How does a small protein hold on to a surface made largely of β-strands? An exposed strand edge offers backbone hydrogen bonds, while the aromatic, aliphatic and charged side chains around it need partners of suitable shape and polarity. Here that surface belongs to a discoidin domain-containing protein from Phocaeicola, and its partner is an 86-residue minibinder. All structures and binding effects below are computed, not measured.

Target sequence: MFICPSRKARIKDYQPDAAYATTVRMYNPNTEAWDILYTELGGATQLEGKREGNRIVQTEINEKNIQWVFSEITATSFRWQRMVKCPDDTWETEAELFAVRR

Starting binder: MIKDLLKKLGFKLARVKPEDDFDFPEPELAFPKILDVTIRRKGDNRYRVIIRYEGETYTFNMNREEVLELLPILQEAREVFLARLQ

The two are predicted to dock like this:
Amino acid sequence: MFICPSRKARIKDYQPDAAYATTVRMYNPNTEAWDILYTELGGATQLEGKREGNRIVQTEINEKNIQWVFSEITATSFRWQRMVKCPDDTWETEAELFAVRR
Amino acid sequence: MIKDLLKKLGFKLARVKPEDDFDFPEPELAFPKILDVTIRRKGDNRYRVIIRYEGETYTFNMNREEVLELLPILQEAREVFLARLQ
């Protein structure tokens, strides 16, 4: 069963210091996309990354209803969202954060 | 630790100046403990490898054999980090 994400109460307190992860990205010119492997404690996620206008959209290969999206990208900042496609075909944000270089 | 490995790579391989043409933002701005590696082919046997960790960026030109040697080492470092989370 697909479940739309709850509102922002769980999103605002992400703690990245509790997670160790590795991301490897390799450009694939045949698909004009990035082959991405993200690994962390508890598993690995494979994604396909594409630039779509001013955004970078990374779609999970085994769960195409889930995307990791970089948006609002500047030299020193970005918005990141984990987005989930709901049964009504709309995309909703499950998790997000904003990063700023200090 | 990862920083020691990255310094070893910097001594072993020629570092290059970062360029303005990479496609991904720096995820360590929000996730500083993520080891981020981006690989893009630049020629017949030349790959640009960008490694980001804890706010530092390391950029290398590598050939195919150097890339193939790098990837298992990154996996071993990841396994060390995973063990520390147990």

Initially, binder residues 35 to 39 pair with the target strand from Ala21 to Tyr27, and the preceding binder loop lies across aromatic side chains. Substitutions always refer to the binder, and each candidate is made from, and compared with, the best design so far.

Does Asp23→Glu + Pro25→Tyr + Pro32→Val + Arg78→Tyr compromise recognition of the target?

Result: Yes, predicted recognition is severely compromised, and no reliable complex emerges. Asp23 had a backbone hydrogen bond to target Arg51, and Pro25 rested on target Phe70 and Phe78. Losing two prolines may loosen the loop, but no single cause is isolated.

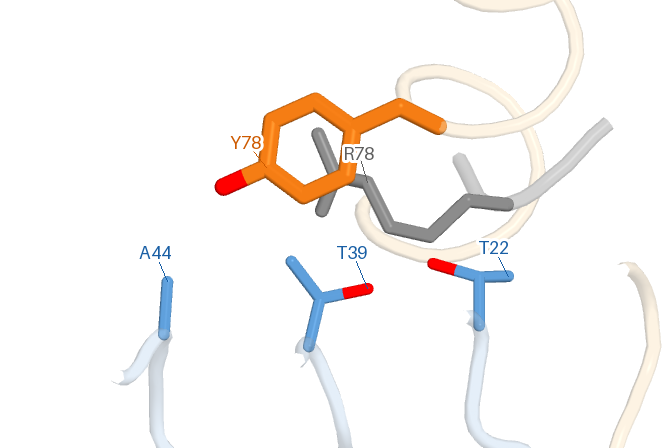
Arg78→Tyr near target Thr22, Thr39 and Ala44, with the old side chain gray, the new one orange and target residues blue. Each close-up shows one of several predicted models, with close polar atoms joined by dashes; some don't hold up in repeat predictions, and the text doesn't count them.

Is the Phe24→Leu + Phe31→Lys + Val37→Phe + Arg40→Leu candidate a stronger or weaker binder?

Result: Much weaker, by prediction, with no dependable placement. Phe24 filled a target pocket lined by Arg25, Trp34, Ile36, Ile56, Gln58 and Phe70. Leucine may underfill it, while phenylalanine at 37 may crowd the paired strands.

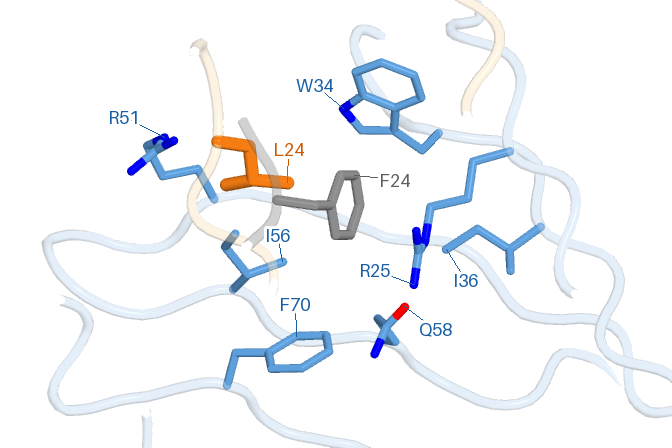
Phe24→Leu, overlaid on the earlier pose, among target Trp34, Ile56 and Phe70.

Does the Val37→His + Arg78→Ser + Leu82→Val candidate bind less well?

Result: Yes, far less well in the model, which cannot settle on a complex. Val37 lay against target Val24 and made backbone hydrogen bonds to target Thr23 and Arg25. A polar ring plausibly fits badly there, though the other substitutions may contribute.

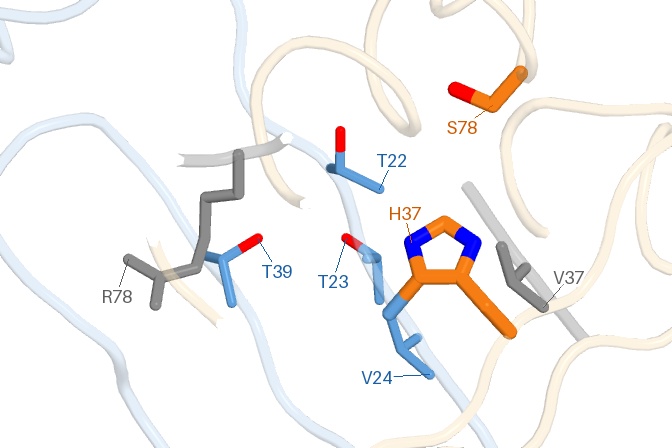
Val37→His and Arg78→Ser near target Thr22, Val24 and Thr39.

Could Phe31→Gln + Ile34→Leu + Leu82→Val boost affinity?

Result: No, predicted affinity falls. Phe31's contact with target Trp80 and Leu97 gives way to a glutamine that only grazes target Pro16 and Asp17. Leu34 still meets target Ala21, but Val82 loses target Leu41. Reduced nonpolar contact is a possible explanation.

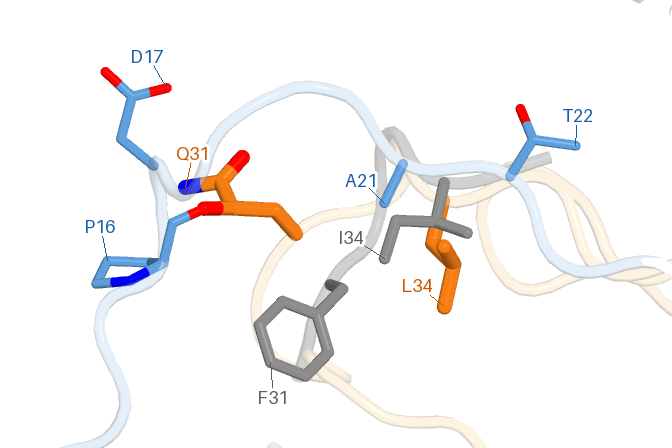
Phe31→Gln and Ile34→Leu near target Pro16, Asp17 and Ala21, with the old binder overlaid on the new pose.

Does Glu26→Ser + Ala30→Leu + Leu35→Val compromise recognition?

Result: No, computed recognition is essentially unaffected. Position 26 gives up its salt bridge to target Arg101, while position 30 adds contact with target Trp80 and Ala99. Val35 retains the backbone pairing. Gains and losses may cancel, and the candidate is set aside.

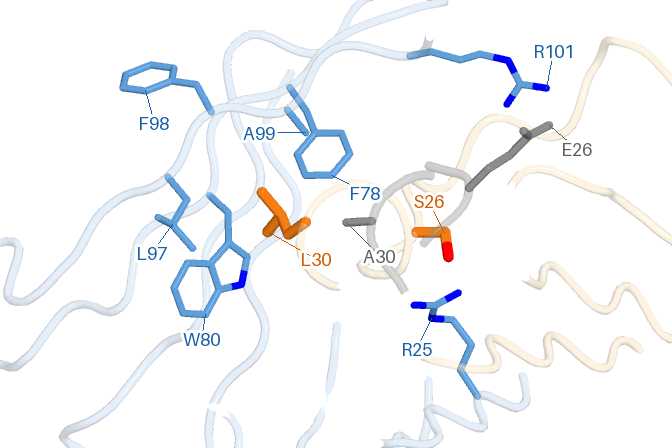
Ala30→Leu and Glu26→Ser beside target Phe78, Trp80, Leu97 and Arg101.

Is the Asp36→Ser candidate stronger or weaker?

Result: Neither, it is predicted to be about on par and is not kept. A hydrogen bond replaces the salt bridge to target Arg25, suggesting that a neutral polar partner suffices.

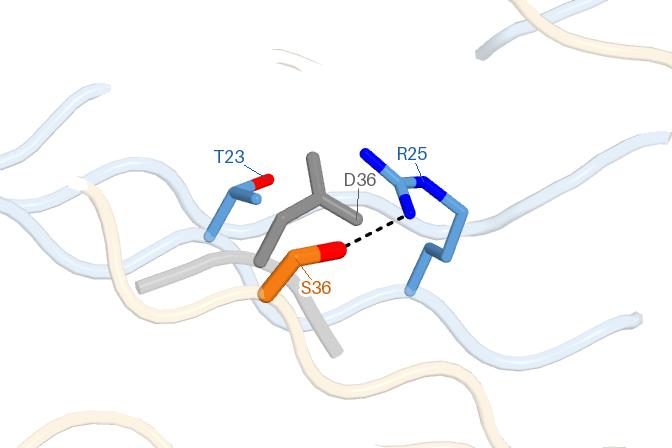
Asp36→Ser beside target Thr23 and Arg25.

Does Ala30→Leu alone make the binder hold less well?

Result: No, it is expected to bind about as well, and alanine stays. Leucine keeps target Leu97 and trades target Phe78 for Ala99, apparently with no net benefit.

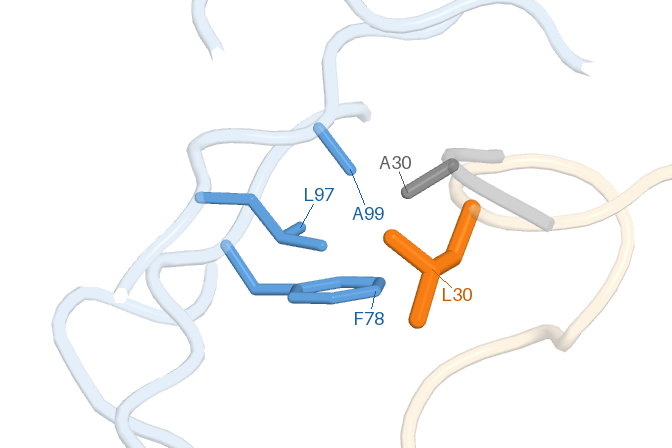
Ala30→Leu beside target Phe78, Leu97 and Ala99.

Could Pro25→Ser + Glu26→Asp + Lys33→Asp + Leu85→Ile boost binding?

Result: No, modelled binding drops sharply and the placement becomes uncertain. Serine lacks the ring that Pro25 set against target Phe70 and Phe78, and Asp33 might be repelled by target Asp17. Both explanations remain conjecture.

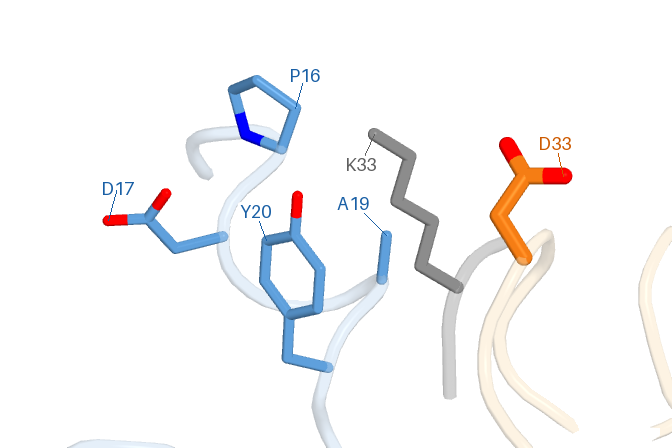
Lys33→Asp near target Pro16, Asp17, Ala19 and Tyr20.

Does Lys33→Val compromise recognition?

Result: Yes, predicted recognition suffers. Lysine only brushed the target, whereas valine sits against target Ala21 and Thr22. However, binder Ile34 exchanges its packing on Ala21 for a backbone hydrogen bond, and binder Arg40 loses target Tyr27. The new contact may disturb the strand's seating.

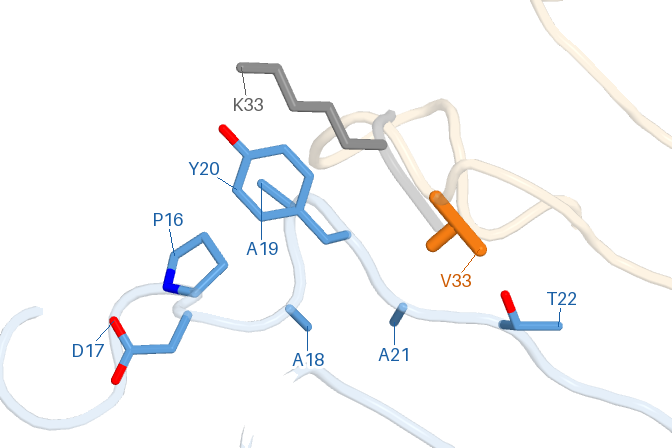
Lys33→Val beside target residues Pro16 through Thr22.

Is the Leu29→Gln + Ile34→Met + Leu85→Met candidate stronger or weaker?

Result: Neither, the prediction is about level and nothing is adopted. Gln29 keeps target Phe78 and Arg101 and adds Val100. Met34 keeps target Ala21 and reaches Tyr38, while position 85 moves from target Tyr20 to Met26. These flexible side chains seem to substitute adequately.

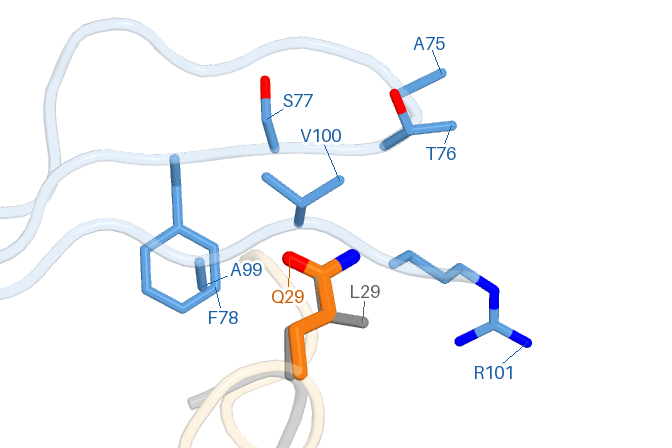
Leu29→Gln near target Phe78, Val100 and Arg101.

Does the Ala30→Arg candidate bind less well?

Result: No, about as well by prediction, and it is not retained. Arginine leaves target Phe78 and scarcely reaches Leu97, so position 30 appears to contribute little in this background.

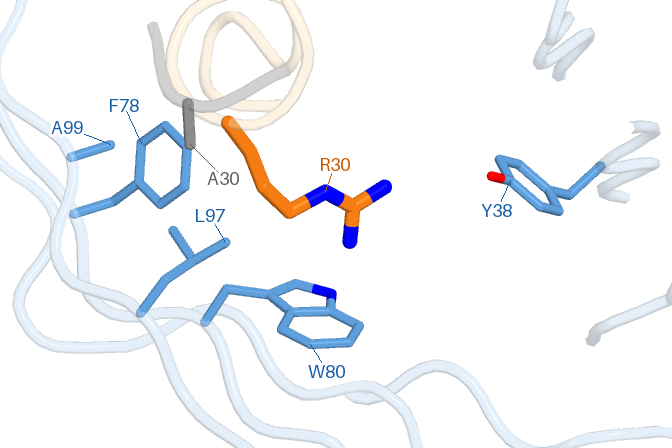
Ala30→Arg near target Phe78, Trp80 and Leu97.

Could Phe24→Met boost affinity?

Result: No, it likely reduces affinity in the model. Methionine retains only target Trp34 and Ile56 from the original pocket, and the binder shifts position. This single substitution suggests that the pocket prefers a broad, rigid ring to a flexible chain.

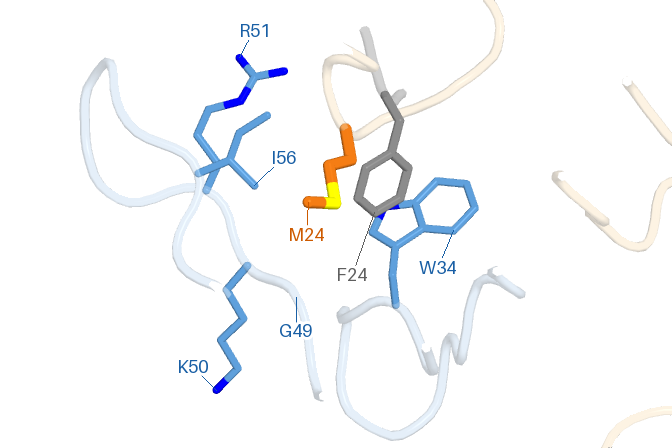
Phe24→Met near target Trp34, Arg51 and Ile56, with the old binder overlaid on the new pose.

Does Phe24→Leu + Thr38→Asn + Arg78→Leu + Leu82→Lys compromise recognition?

Result: Yes, drastically, as predicted, leaving no credible arrangement. The loss of the Phe24 ring is again suspect, although Thr38 against target Trp34 and Leu82 against target Leu41 are also replaced.

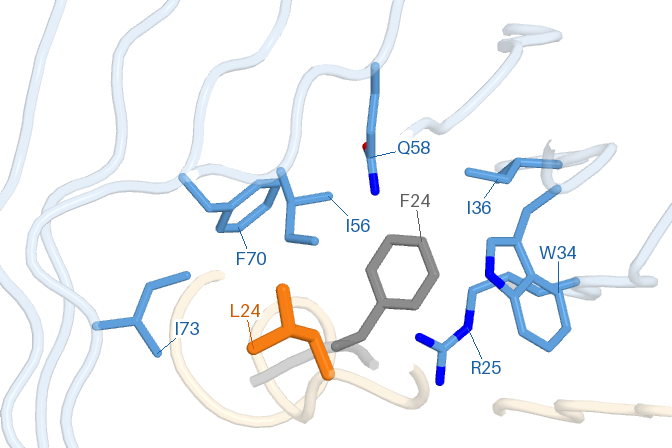
Phe24→Leu among target Trp34, Ile36, Ile56 and Phe70.

Is the Glu26→Ser + Phe31→Asn + Leu74→Phe candidate stronger or weaker?

Result: Stronger, by prediction, and it becomes the best design so far. Phe74 reaches target Val24, where leucine had no steady contact, and binder Leu29 gains target Ala99 and Val100. Ser26 abandons the salt bridge to target Arg101, and Asn31 leaves target Trp80 and Leu97, so neither original interaction seems indispensable. The new packing may outweigh those losses, but credit cannot be divided.

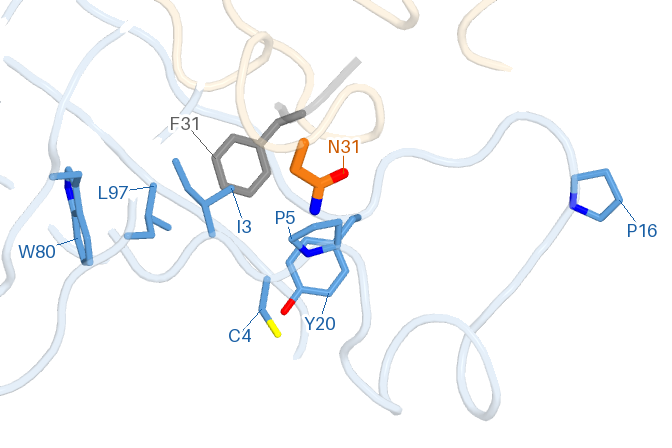
Phe31→Asn near target Pro16, Tyr20, Trp80 and Leu97.

Does the Arg84→Lys candidate bind less well?

Result: No, it is predicted to bind better and is carried forward. Lysine, on the third helix, keeps the packing against target Met26 and Asp35 but lacks arginine's salt bridge to Asp35. The contacts do not explain the gain.

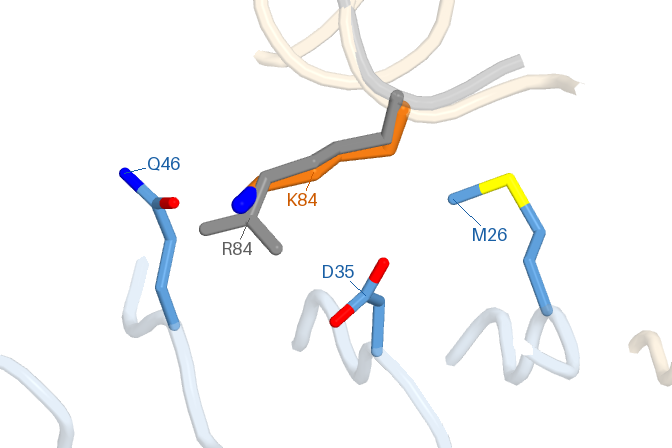
Arg84→Lys beside target Met26, Asp35 and Gln46.

Could Leu29→Gln + Glu54→Asp + Ala77→Glu boost binding?

Result: No, predicted binding declines. Gln29 loses target Ala99 and Val100, and neither new acid finds a steady partner. Since glutamine was tolerated in an earlier combination, the cost may depend on the changed loop, or on placing Glu77 near target Leu37.

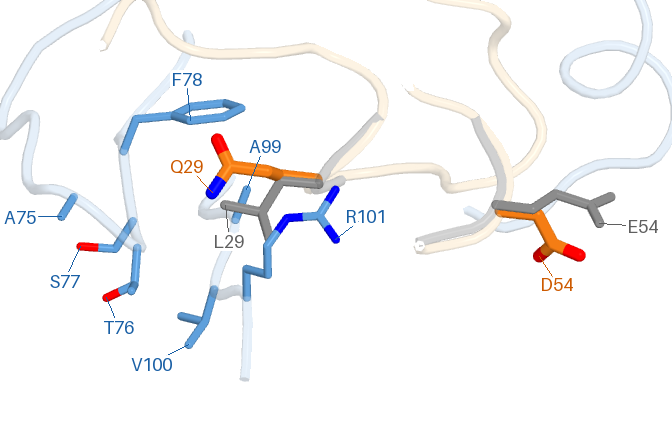
Leu29→Gln and Glu54→Asp, with target Phe78, Ala99, Val100 and Arg101.

Does Pro27→Leu + Ala30→Leu + Pro72→Lys + Val80→Phe compromise recognition?

Result: No, computed recognition improves, and all four are kept. Leu27 adds target Tyr38 to Thr23 and Phe70, and Leu30 spreads from target Leu97 to Phe78, Trp80 and Ala99. Phe80 adds target Asp35, Ile36 and Ile61 to Leu37 and Gln46. Lys72 makes no steady contact, while binder Lys84 now forms a salt bridge with target Asp35. Fuller nonpolar coverage probably helps, though Leu30 alone gave no gain earlier.

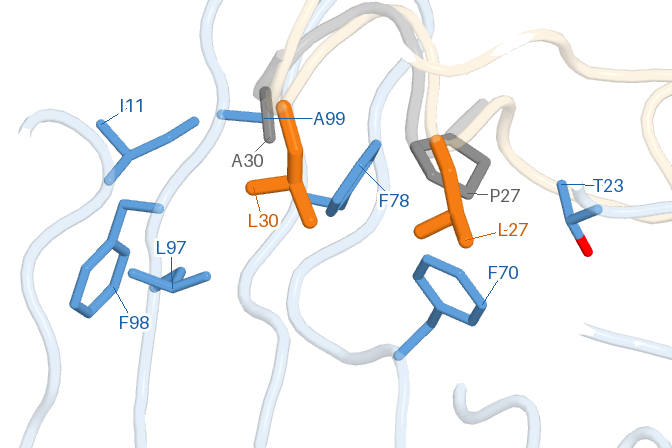
Ala30→Leu and Pro27→Leu against target Thr23, Phe70, Phe78 and Leu97.

Is the Ile34→Gly candidate stronger or weaker?

Result: Much weaker, by prediction. Glycine makes a backbone hydrogen bond to target Ala19 but loses the packing on Ala21. Binder Phe24, Leu27 and Leu29 also lose target Phe70, Tyr38 and Val100 respectively, suggesting that a side chain here steadies the whole loop.

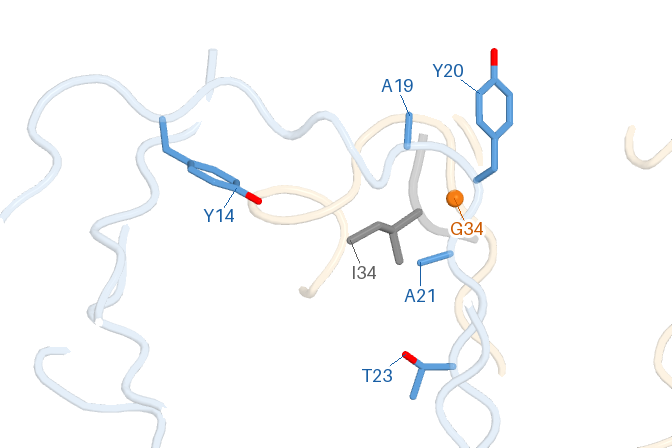
Ile34→Gly near target Ala19, Tyr20 and Ala21.

Does the Leu27→Ile + Leu29→Ile + Ile39→Arg candidate bind less well?

Result: Yes, far less well in the prediction, with no trustworthy complex. Ile39 paired with the target strand and lay against target Met26, where a charge may be unwelcome. Branching closer to the backbone at 27 and 29 could also distort the loop.

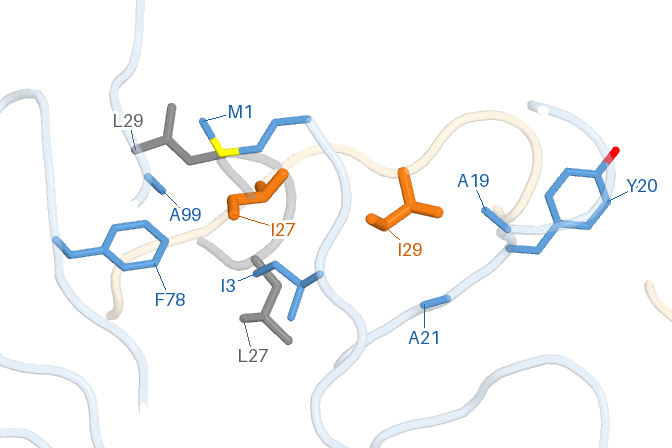
Leu27→Ile and Leu29→Ile, with target Tyr20, Ala21, Phe78 and Ala99.

The best design overall carries Glu26→Ser + Pro27→Leu + Ala30→Leu + Phe31→Asn + Pro72→Lys + Leu74→Phe + Val80→Phe + Arg84→Lys. It is predicted to bind far better than the start, with a confidently modelled interface.

Final binder: MIKDLLKKLGFKLARVKPEDDFDFPSLELLNPKILDVTIRRKGDNRYRVIIRYEGETYTFNMNREEVLELLKIFQEAREFFLAKLQ

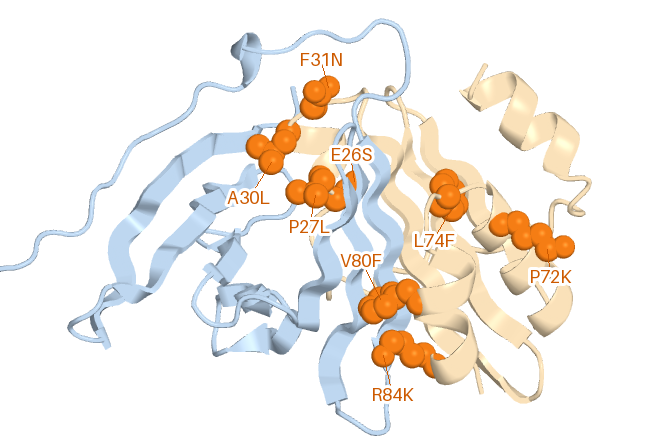
The final complex, with the target pale blue, the binder pale orange and side chains that differ from the start as orange spheres.

What, then, does this target want? The predictions favor backbone pairing through binder positions 35, 37 and 39, phenylalanine at 24 in the pocket around target Trp34, Ile56 and Phe70, and a substantial nonpolar side chain at 34 against target Ala21. Lysine is preferred to arginine at 84, beside target Asp35. On evidence from combined substitutions, they also favor Pro25 and leucines at 27, 29 and 30 across the patch around target Phe70 and Phe78, with phenylalanines at 74 and 80 covering target Val24 and Leu37. The salt bridges from binder positions 26 and 36 appear optional.

The predictions argue against methionine at 24, valine at 33 and glycine at 34. Less certainly, they also argue against leucine at 24, replacing Pro25, a ring at 37 or a charge at 39.